User: The target is an SGNH hydrolase-type esterase domain-containing protein from unclassified Methanimicrococcus.

Target sequence: MYNILCFGDSNTWGMDPKTLTRFAPEIRWPGILKKELGDNFNIIEEGLVGRTAVMSFPFEPEACGISYFLPCVKSHAPLDMIIIMLGTNDFAYGASPLGIARNLARYIPIANENATGVPGKKPKILLVSPVKITKDFEKSPFQEIFGDVDTCIEKSKVYGNYVKMIAEENGCLWADSANAAGASETDGLHFDEKGHDALGKAIAEIIRKEF

Starting antibody Fv, with heavy (HC) and light (LC) chains each numbered sequentially: VH: EVKLHQSGAELVNPGASVKISCKAPGYNKFFNYIEWVKQRPGHGLEWIGEIKIEYGTTNYNEKFKDKATFTADTSSNTAYMQLSSLTSDDSAVYYCAKGFRMYWGQGTTVTVSS VL: DIELTQSPSSMYASLGERVTITCKASQDINNMLNWFQQKPGKSPKTLIYHATNLADGVPSRFSGSGSGQDYSLIISSLEFEDMGIYYCLQSHQFPLTFGGGTKLELK

Predicted starting complex, target first:
Amino acid sequence: MYNILCFGDSNTWGMDPKTLTRFAPEIRWPGILKKELGDNFNIIEEGLVGRTAVMSFPFEPEACGISYFLPCVKSHAPLDMIIIMLGTNDFAYGASPLGIARNLARYIPIANENATGVPGKKPKILLVSPVKITKDFEKSPFQEIFGDVDTCIEKSKVYGNYVKMIAEENGCLWADSANAAGASETDGLHFDEKGHDALGKAIAEIIRKEF
Amino acid sequence: EVKLHQSGAELVNPGASVKISCKAPGYNKFFNYIEWVKQRPGHGLEWIGEIKIEYGTTNYNEKFKDKATFTADTSSNTAYMQLSSLTSDDSAVYYCAKGFRMYWGQGTTVTVSS
Amino acid sequence: DIELTQSPSSMYASLGERVTITCKASQDINNMLNWFQQKPGKSPKTLIYHATNLADGVPSRFSGSGSGQDYSLIISSLEFEDMGIYYCLQSHQFPLTFGGGTKLELK
Repeated sequence: MYNILCFGDSNTWGMDPKTLTRFAPEIRWPGILKKELGDNFNIIEEGLVGRTAVMSFPFEPEACGISYFLPCVKSHAPLDMIIIMLGTNDFAYGASPLGIARNLARYIPIANENATGVPGKKPKILLVSPVKITKDFEKSPFQEIFGDVDTCIEKSKVYGNYVKMIAEENGCLWADSANAAGASETDGLHFDEKGHDALGKAIAEIIRKEF
Repeated sequence: EVKLHQSGAELVNPGASVKISCKAPGYNKFFNYIEWVKQRPGHGLEWIGEIKIEYGTTNYNEKFKDKATFTADTSSNTAYMQLSSLTSDDSAVYYCAKGFRMYWGQGTTVTVSS
Repeated sequence: DIELTQSPSSMYASLGERVTITCKASQDINNMLNWFQQKPGKSPKTLIYHATNLADGVPSRFSGSGSGQDYSLIISSLEFEDMGIYYCLQSHQFPLTFGGGTKLELK
């Protein structure tokens, strides 16, 4: 039995771009991952709408991913793998793509020190470059939070490259969500059902190669 | 641009109470915060506090915790601020603003008669 | 409480001039700083949010910069409609606090 933690934001939580409600477990990508991998894997979902990688805000303290990550990892230990797809919501707080990615690296020692419950034993870590924001984001009710659409498109592109860089520098696995799925045409930000299916299947292939 | 609509000007007696409304257009249950701000004539801006409309969760500036009370109506996406035990120091323009980007309402003038 | 100190408290500038207004926080506020413009008799208008992001509908001559404790609002080429009072606000920590304002007048 391998324990896999899926740590992320609304695109891990499974926000349906059409309804702004949560996709059913069998539709959102962590559930697709569970179906693809079968009973030898325990998939632990920790997606949260609005979760940042590192940015903190006093009236949404629960949204700060780095602040919750340590207790989350300890509570779910032992973990064999941790999958992190985060950083999109940090753009709304004025954070630069490089700054977000460098702070994302702070997750790695936390995971290595706490995930297995066994001194010296480390989890596998998969960093996933988040969705590439598209022009359809103009239609999103969340666009007002993030600001200028063209700026968000560029930030998401640049950030994805920096996530790859951080993964490579730190010996983590890397995947680009854009290789499997694009943002829905509905809101230019969230994956639709087909996107979740494709992403879950792509991640399952990576996991099969590692175990 | 998001437009917030506040209730009209109030002329009130000392010791009375007044309730100001702030209606936000468009519903989004995520990040639906209303900030309340006071501006006295010729003075700067003071944050009174905030309310999350969806849950009624409030956070008050300590200076105003005995002066202001926030409520909300989720169905109309309207926030309310009640000011109690009014004195001349409460004569001001009161603004609501939406979210951390601070889209402002038009302001509500409260005048406490002498 | 985080204190925001704006400089200058008032200034005169000519049309076409580059204008810089500063806001200094008493502690690191992690880019959680907004800039507002208030014209006489009007409500405040958001210009910049989170230090550097230009709000929708705000002319591109406005920009924000800074980090940590030190932030600036820049008007690259002053226009007549830019006269008014400019405020900063920090949203890093409760209570939210405003700077004292900078009055910008045409020379």

Advisor: All structures and binding effects here are computed, not measured.

User: What does HC asparagine 28 to threonine do in CDR-H1?

Advisor: The predicted effect is negative. HC Asn28 hydrogen-bonds to the backbone of target Pro141, and a shorter, branched threonine may not substitute for that amide. The variant has no reliable pose, so the starting design stays.

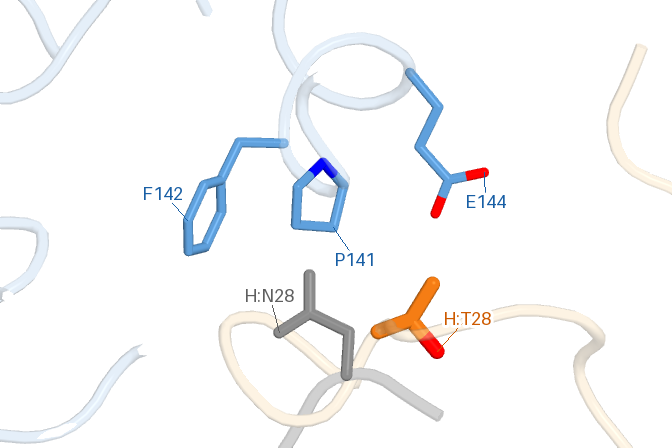
HC asparagine 28 to threonine near target Pro141, Phe142 and Glu144, with the old side chain gray, the new one orange and target residues blue. Only one of the repeated predictions is pictured each time, with dashes for its possible hydrogen bonds; the text counts only contacts that most of the models share.

User: And HC glycine 99 to lysine, in CDR-H3?

Advisor: This scores far above the starting design and becomes the running best. HC Gly99 has no stable target contact, whereas lysine lies against target Phe59, probably using its long hydrocarbon stem to cover the ring.

The pose also shifts, which may contribute. HC Asn28 now meets target Leu20, HC Phe30 meets target Trp13 and HC Phe100 meets target Glu144. Losses include HC Glu50 against target Phe59 and the hydrogen bond from HC Arg101 to the target Glu144 backbone.

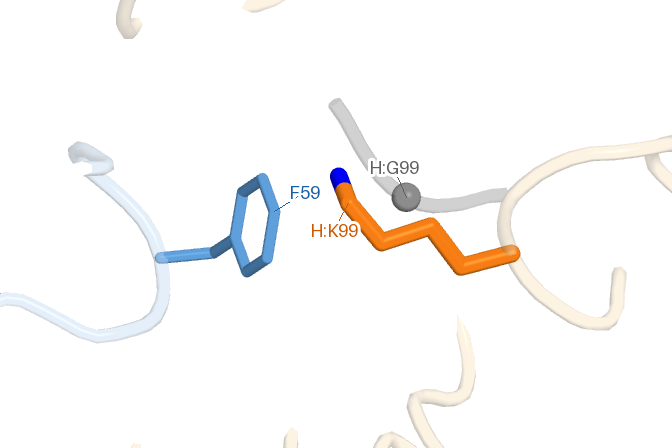
HC glycine 99 to lysine beside target Phe59.

User: With HC Lys99 kept, what about LC histidine 92 to tyrosine, in CDR-L3?

Advisor: It underperforms the running best in silico. Histidine only grazes target Pro58, while tyrosine rests on target Phe57 and Pro58. The pose moves, however: HC Lys98 gains a salt bridge to target Glu144, but HC Asn28, Phe31 and Tyr33 each lose a contact. The larger ring may gain local packing at CDR-H1's expense.

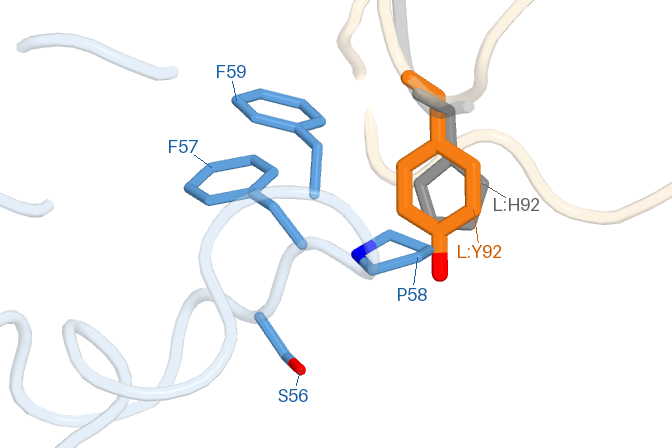
LC histidine 92 to tyrosine near target Ser56, Phe57, Pro58 and Phe59.

User: How does HC tyrosine 103 to tryptophan fare, at the end of CDR-H3?

Advisor: It is predicted to bind worse. Either ring just brushes target Glu144, but with tryptophan, HC Phe100 loses its packing against that glutamate and HC Arg101 its salt bridge to it. The extra bulk may disturb the loop, outweighing new LC contacts with target Phe57 and Ala92.

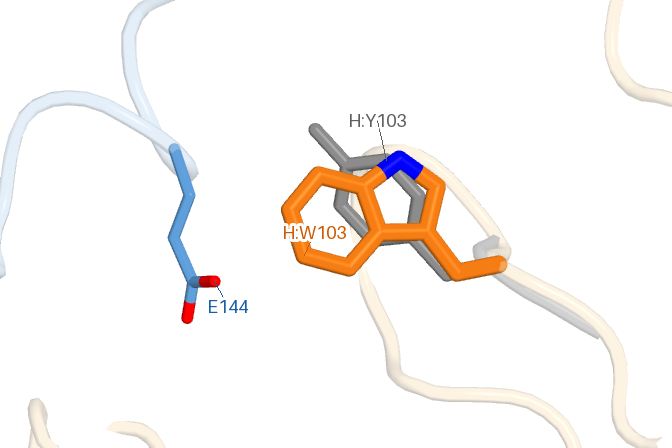
HC tyrosine 103 to tryptophan near target Glu144.

User: What about HC asparagine 32 to tyrosine, in CDR-H1?

Advisor: The predicted effect is positive, making this the new running best. Neither residue holds a steady target contact, but HC Phe31 gains packing against target Gly50, and HC Lys98 forms a salt bridge with target Glu144. The benefit seems indirect, perhaps because the ring supports the neighboring loops.

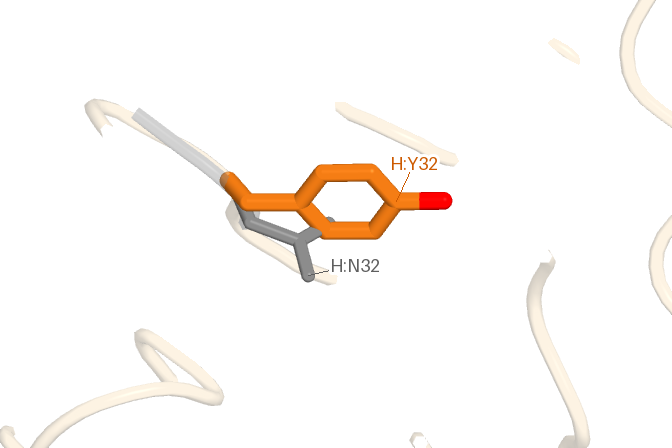
HC asparagine 32 to tyrosine, with no target residue close enough to draw.

User: Keeping HC Tyr32 and Lys99, what does HC phenylalanine 100 to tyrosine do in CDR-H3?

Advisor: It is predicted to destabilize the complex strongly. HC Phe100 nestles against target Phe59, Glu144 and Ile145, and the variant has no dependable pose. The added hydroxyl may be hard to accommodate in this largely nonpolar spot.

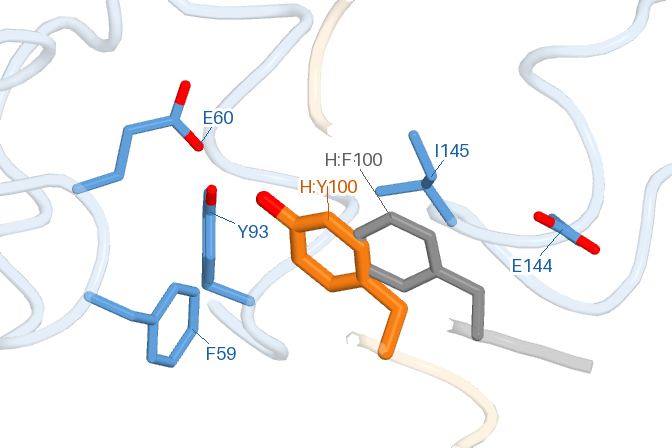
HC phenylalanine 100 to tyrosine among target Phe59, Glu60, Tyr93, Glu144 and Ile145.

User: And HC phenylalanine 100 to tryptophan?

Advisor: It scores about level with the running best, so phenylalanine stays. Tryptophan keeps all three contacts and reaches target Tyr93, while LC Tyr49 loses its packing against target Glu144. A larger ring fits, suggesting that tyrosine's problem is its hydroxyl rather than its size.

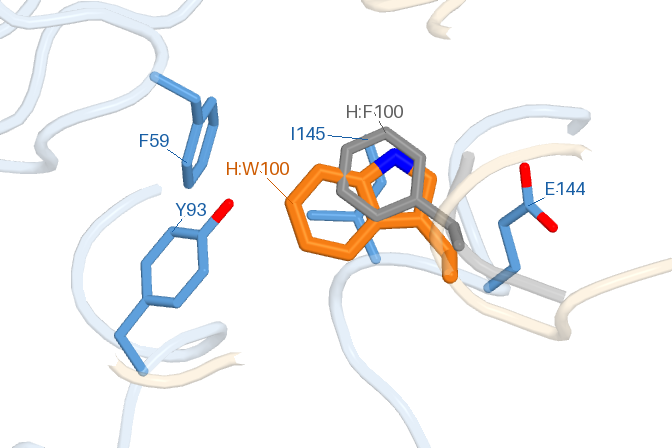
HC phenylalanine 100 to tryptophan among target Phe59, Tyr93, Glu144 and Ile145.

User: What happens with HC tyrosine 103 to phenylalanine?

Advisor: The variant scores far below the running best and has no trustworthy pose. Tyrosine's faint contact with target Glu144 does not explain so large a drop. Since tryptophan also underperforms in silico, the tyrosine hydroxyl may help organize CDR-H3.

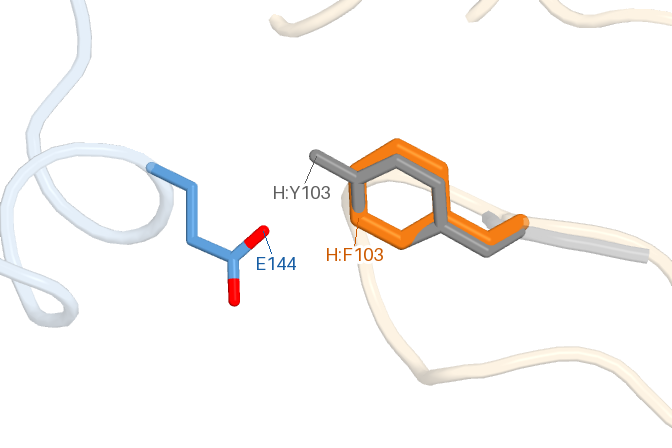
HC tyrosine 103 to phenylalanine near target Glu144.

User: What about LC histidine 92 to leucine?

Advisor: The predicted effect is neutral, and histidine stays. Leucine skims target Pro58, as histidine does, and lightly touches target Tyr93. This peripheral position seems to accept a moderately sized side chain more readily than tyrosine.

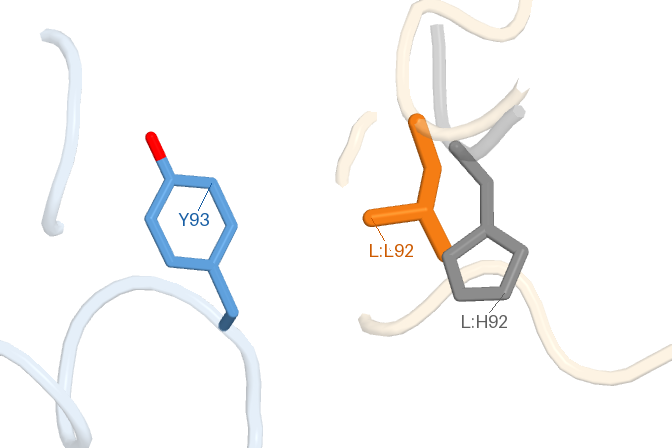
LC histidine 92 to leucine near target Tyr93.

User: How about HC lysine 52 to proline, in CDR-H2?

Advisor: It is predicted to bind much worse. HC Lys52 forms a salt bridge with target Glu60. Proline removes the charge and constrains the backbone, and either change could explain why no convincing pose emerges.

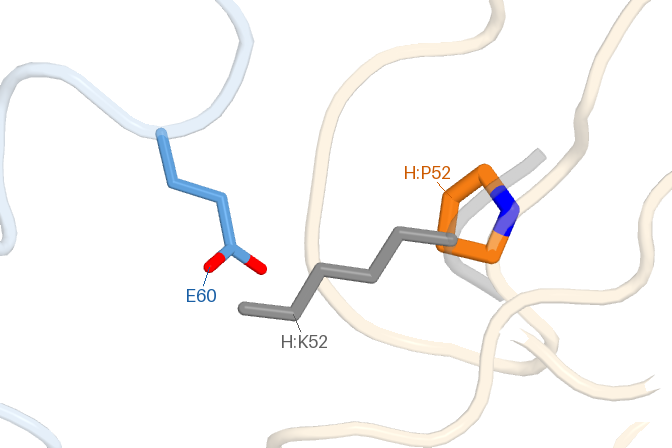
HC lysine 52 to proline beside target Glu60.

User: And HC asparagine 59 to leucine, also in CDR-H2?

Advisor: It scores below the running best. Neither residue consistently touches the target, yet HC Phe30 loses target Trp13, LC Met32 loses target Tyr93, and LC His50 loses its hydrogen bond to the target Ile145 backbone. The contacts do not show how the effect spreads that far.

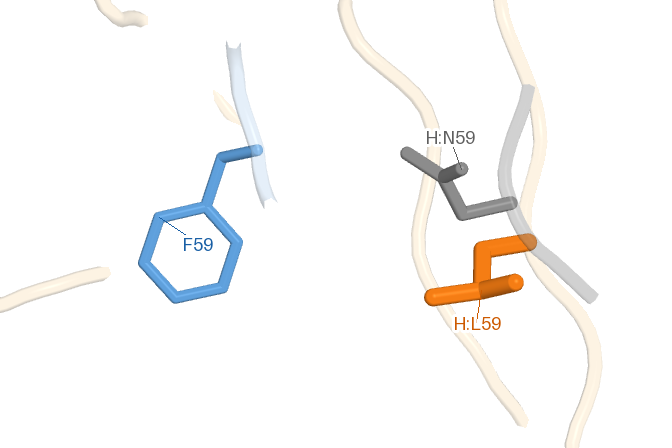
HC asparagine 59 to leucine near target Phe59.

User: What does HC asparagine 28 to leucine do?

Advisor: The predicted effect is strongly negative, with no reliable pose. In the running best, HC Asn28 rests against target Leu20, so a hydrophobic replacement might seem suitable. Taken with the threonine variant, this suggests that asparagine's amide or backbone preferences help shape CDR-H1.

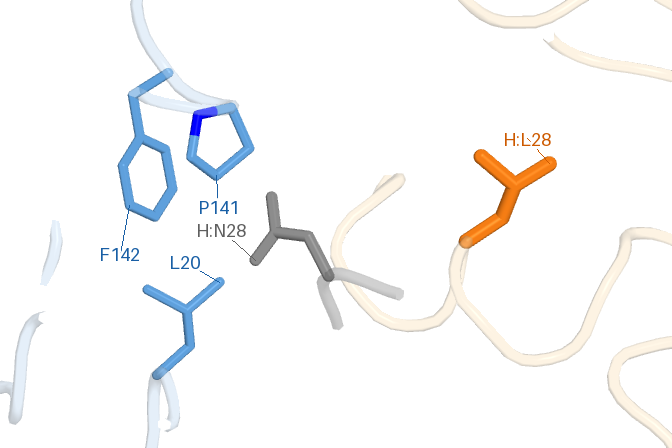
HC asparagine 28 to leucine near target Leu20, Pro141 and Phe142.

User: What about HC tyrosine 33 to isoleucine, in CDR-H1?

Advisor: It underperforms by a wide margin in silico, and its pose is uncertain. HC Tyr33 lies against target Phe59 and hydrogen-bonds to both that residue's backbone and target Glu60. Isoleucine has neither the ring nor the hydroxyl, which probably accounts for the drop.

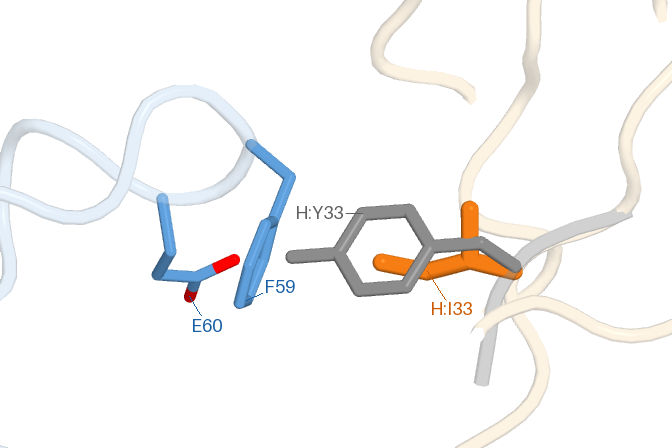
HC tyrosine 33 to isoleucine beside target Phe59 and Glu60.

User: And LC phenylalanine 94 to tyrosine, in CDR-L3?

Advisor: It is predicted to bind about as well, so phenylalanine stays. Both rings cover target Pro58 and Phe59, and the hydroxyl appears to be tolerated. HC Lys52 gains a salt bridge with target Glu62, without a clear overall benefit.

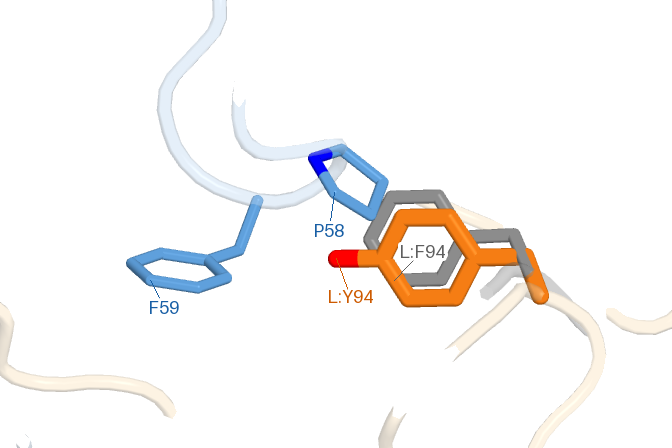
LC phenylalanine 94 to tyrosine beside target Pro58 and Phe59.

User: What does LC tyrosine 49 to leucine do, in the framework?

Advisor: It is predicted to destabilize the complex sharply, leaving no dependable pose. LC Tyr49 hydrogen-bonds to target Gln143 and leans on target Glu144. Leucine is shorter and has no polar side-chain group, so it probably cannot fill both roles.

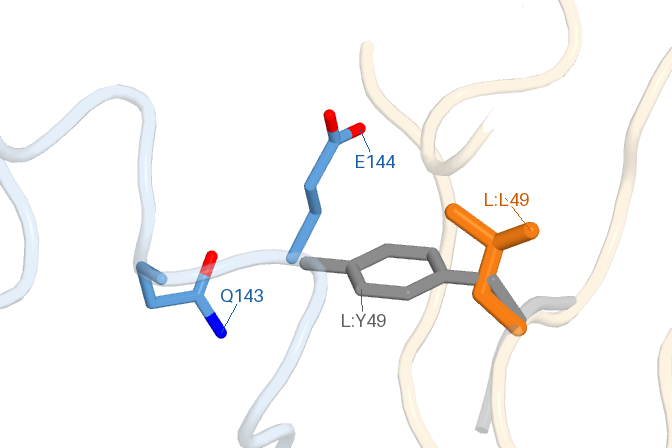
LC tyrosine 49 to leucine near target Gln143 and Glu144.

User: Which design is best overall, and what does this target want from a binder?

Advisor: The best combines HC glycine 99 to lysine with HC asparagine 32 to tyrosine. It scores far above the starting design and has a confidently predicted interface.

Final sequences: VH: EVKLHQSGAELVNPGASVKISCKAPGYNKFFYYIEWVKQRPGHGLEWIGEIKIEYGTTNYNEKFKDKATFTADTSSNTAYMQLSSLTSDDSAVYYCAKKFRMYWGQGTTVTVSS VL: DIELTQSPSSMYASLGERVTITCKASQDINNMLNWFQQKPGKSPKTLIYHATNLADGVPSRFSGSGSGQDYSLIISSLEFEDMGIYYCLQSHQFPLTFGGGTKLELK

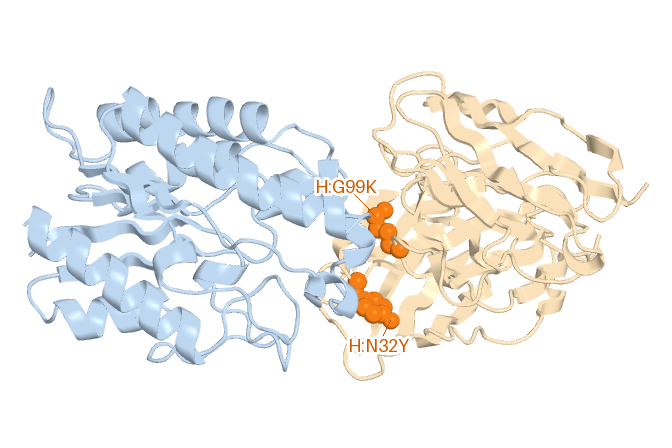
The whole final complex, with the target pale blue, the binder pale orange and side chains that differ from the start as orange spheres.

The predictions favor covering target loop residue Phe59 with HC Tyr33, the long stem of HC Lys99, and aromatic rings at HC 100 (phenylalanine or tryptophan) and LC 94 (phenylalanine or tyrosine). HC Phe30 and Phe31 add nonpolar packing around target Phe142.

Target Glu60 pairs with HC Lys52 and the hydroxyl of HC Tyr33. On the helix carrying target Gln143 and Glu144, the modelled partners are likewise basic or hydrogen-bonding: HC Lys98, HC Arg101 and LC Tyr49.

The predictions also favor keeping HC Asn28, Tyr32, Asn59 and Tyr103, despite little or no direct contact. They weigh against tyrosine at HC 100 or LC 92, proline at HC 52, and aliphatic replacements for HC Tyr33 or LC Tyr49.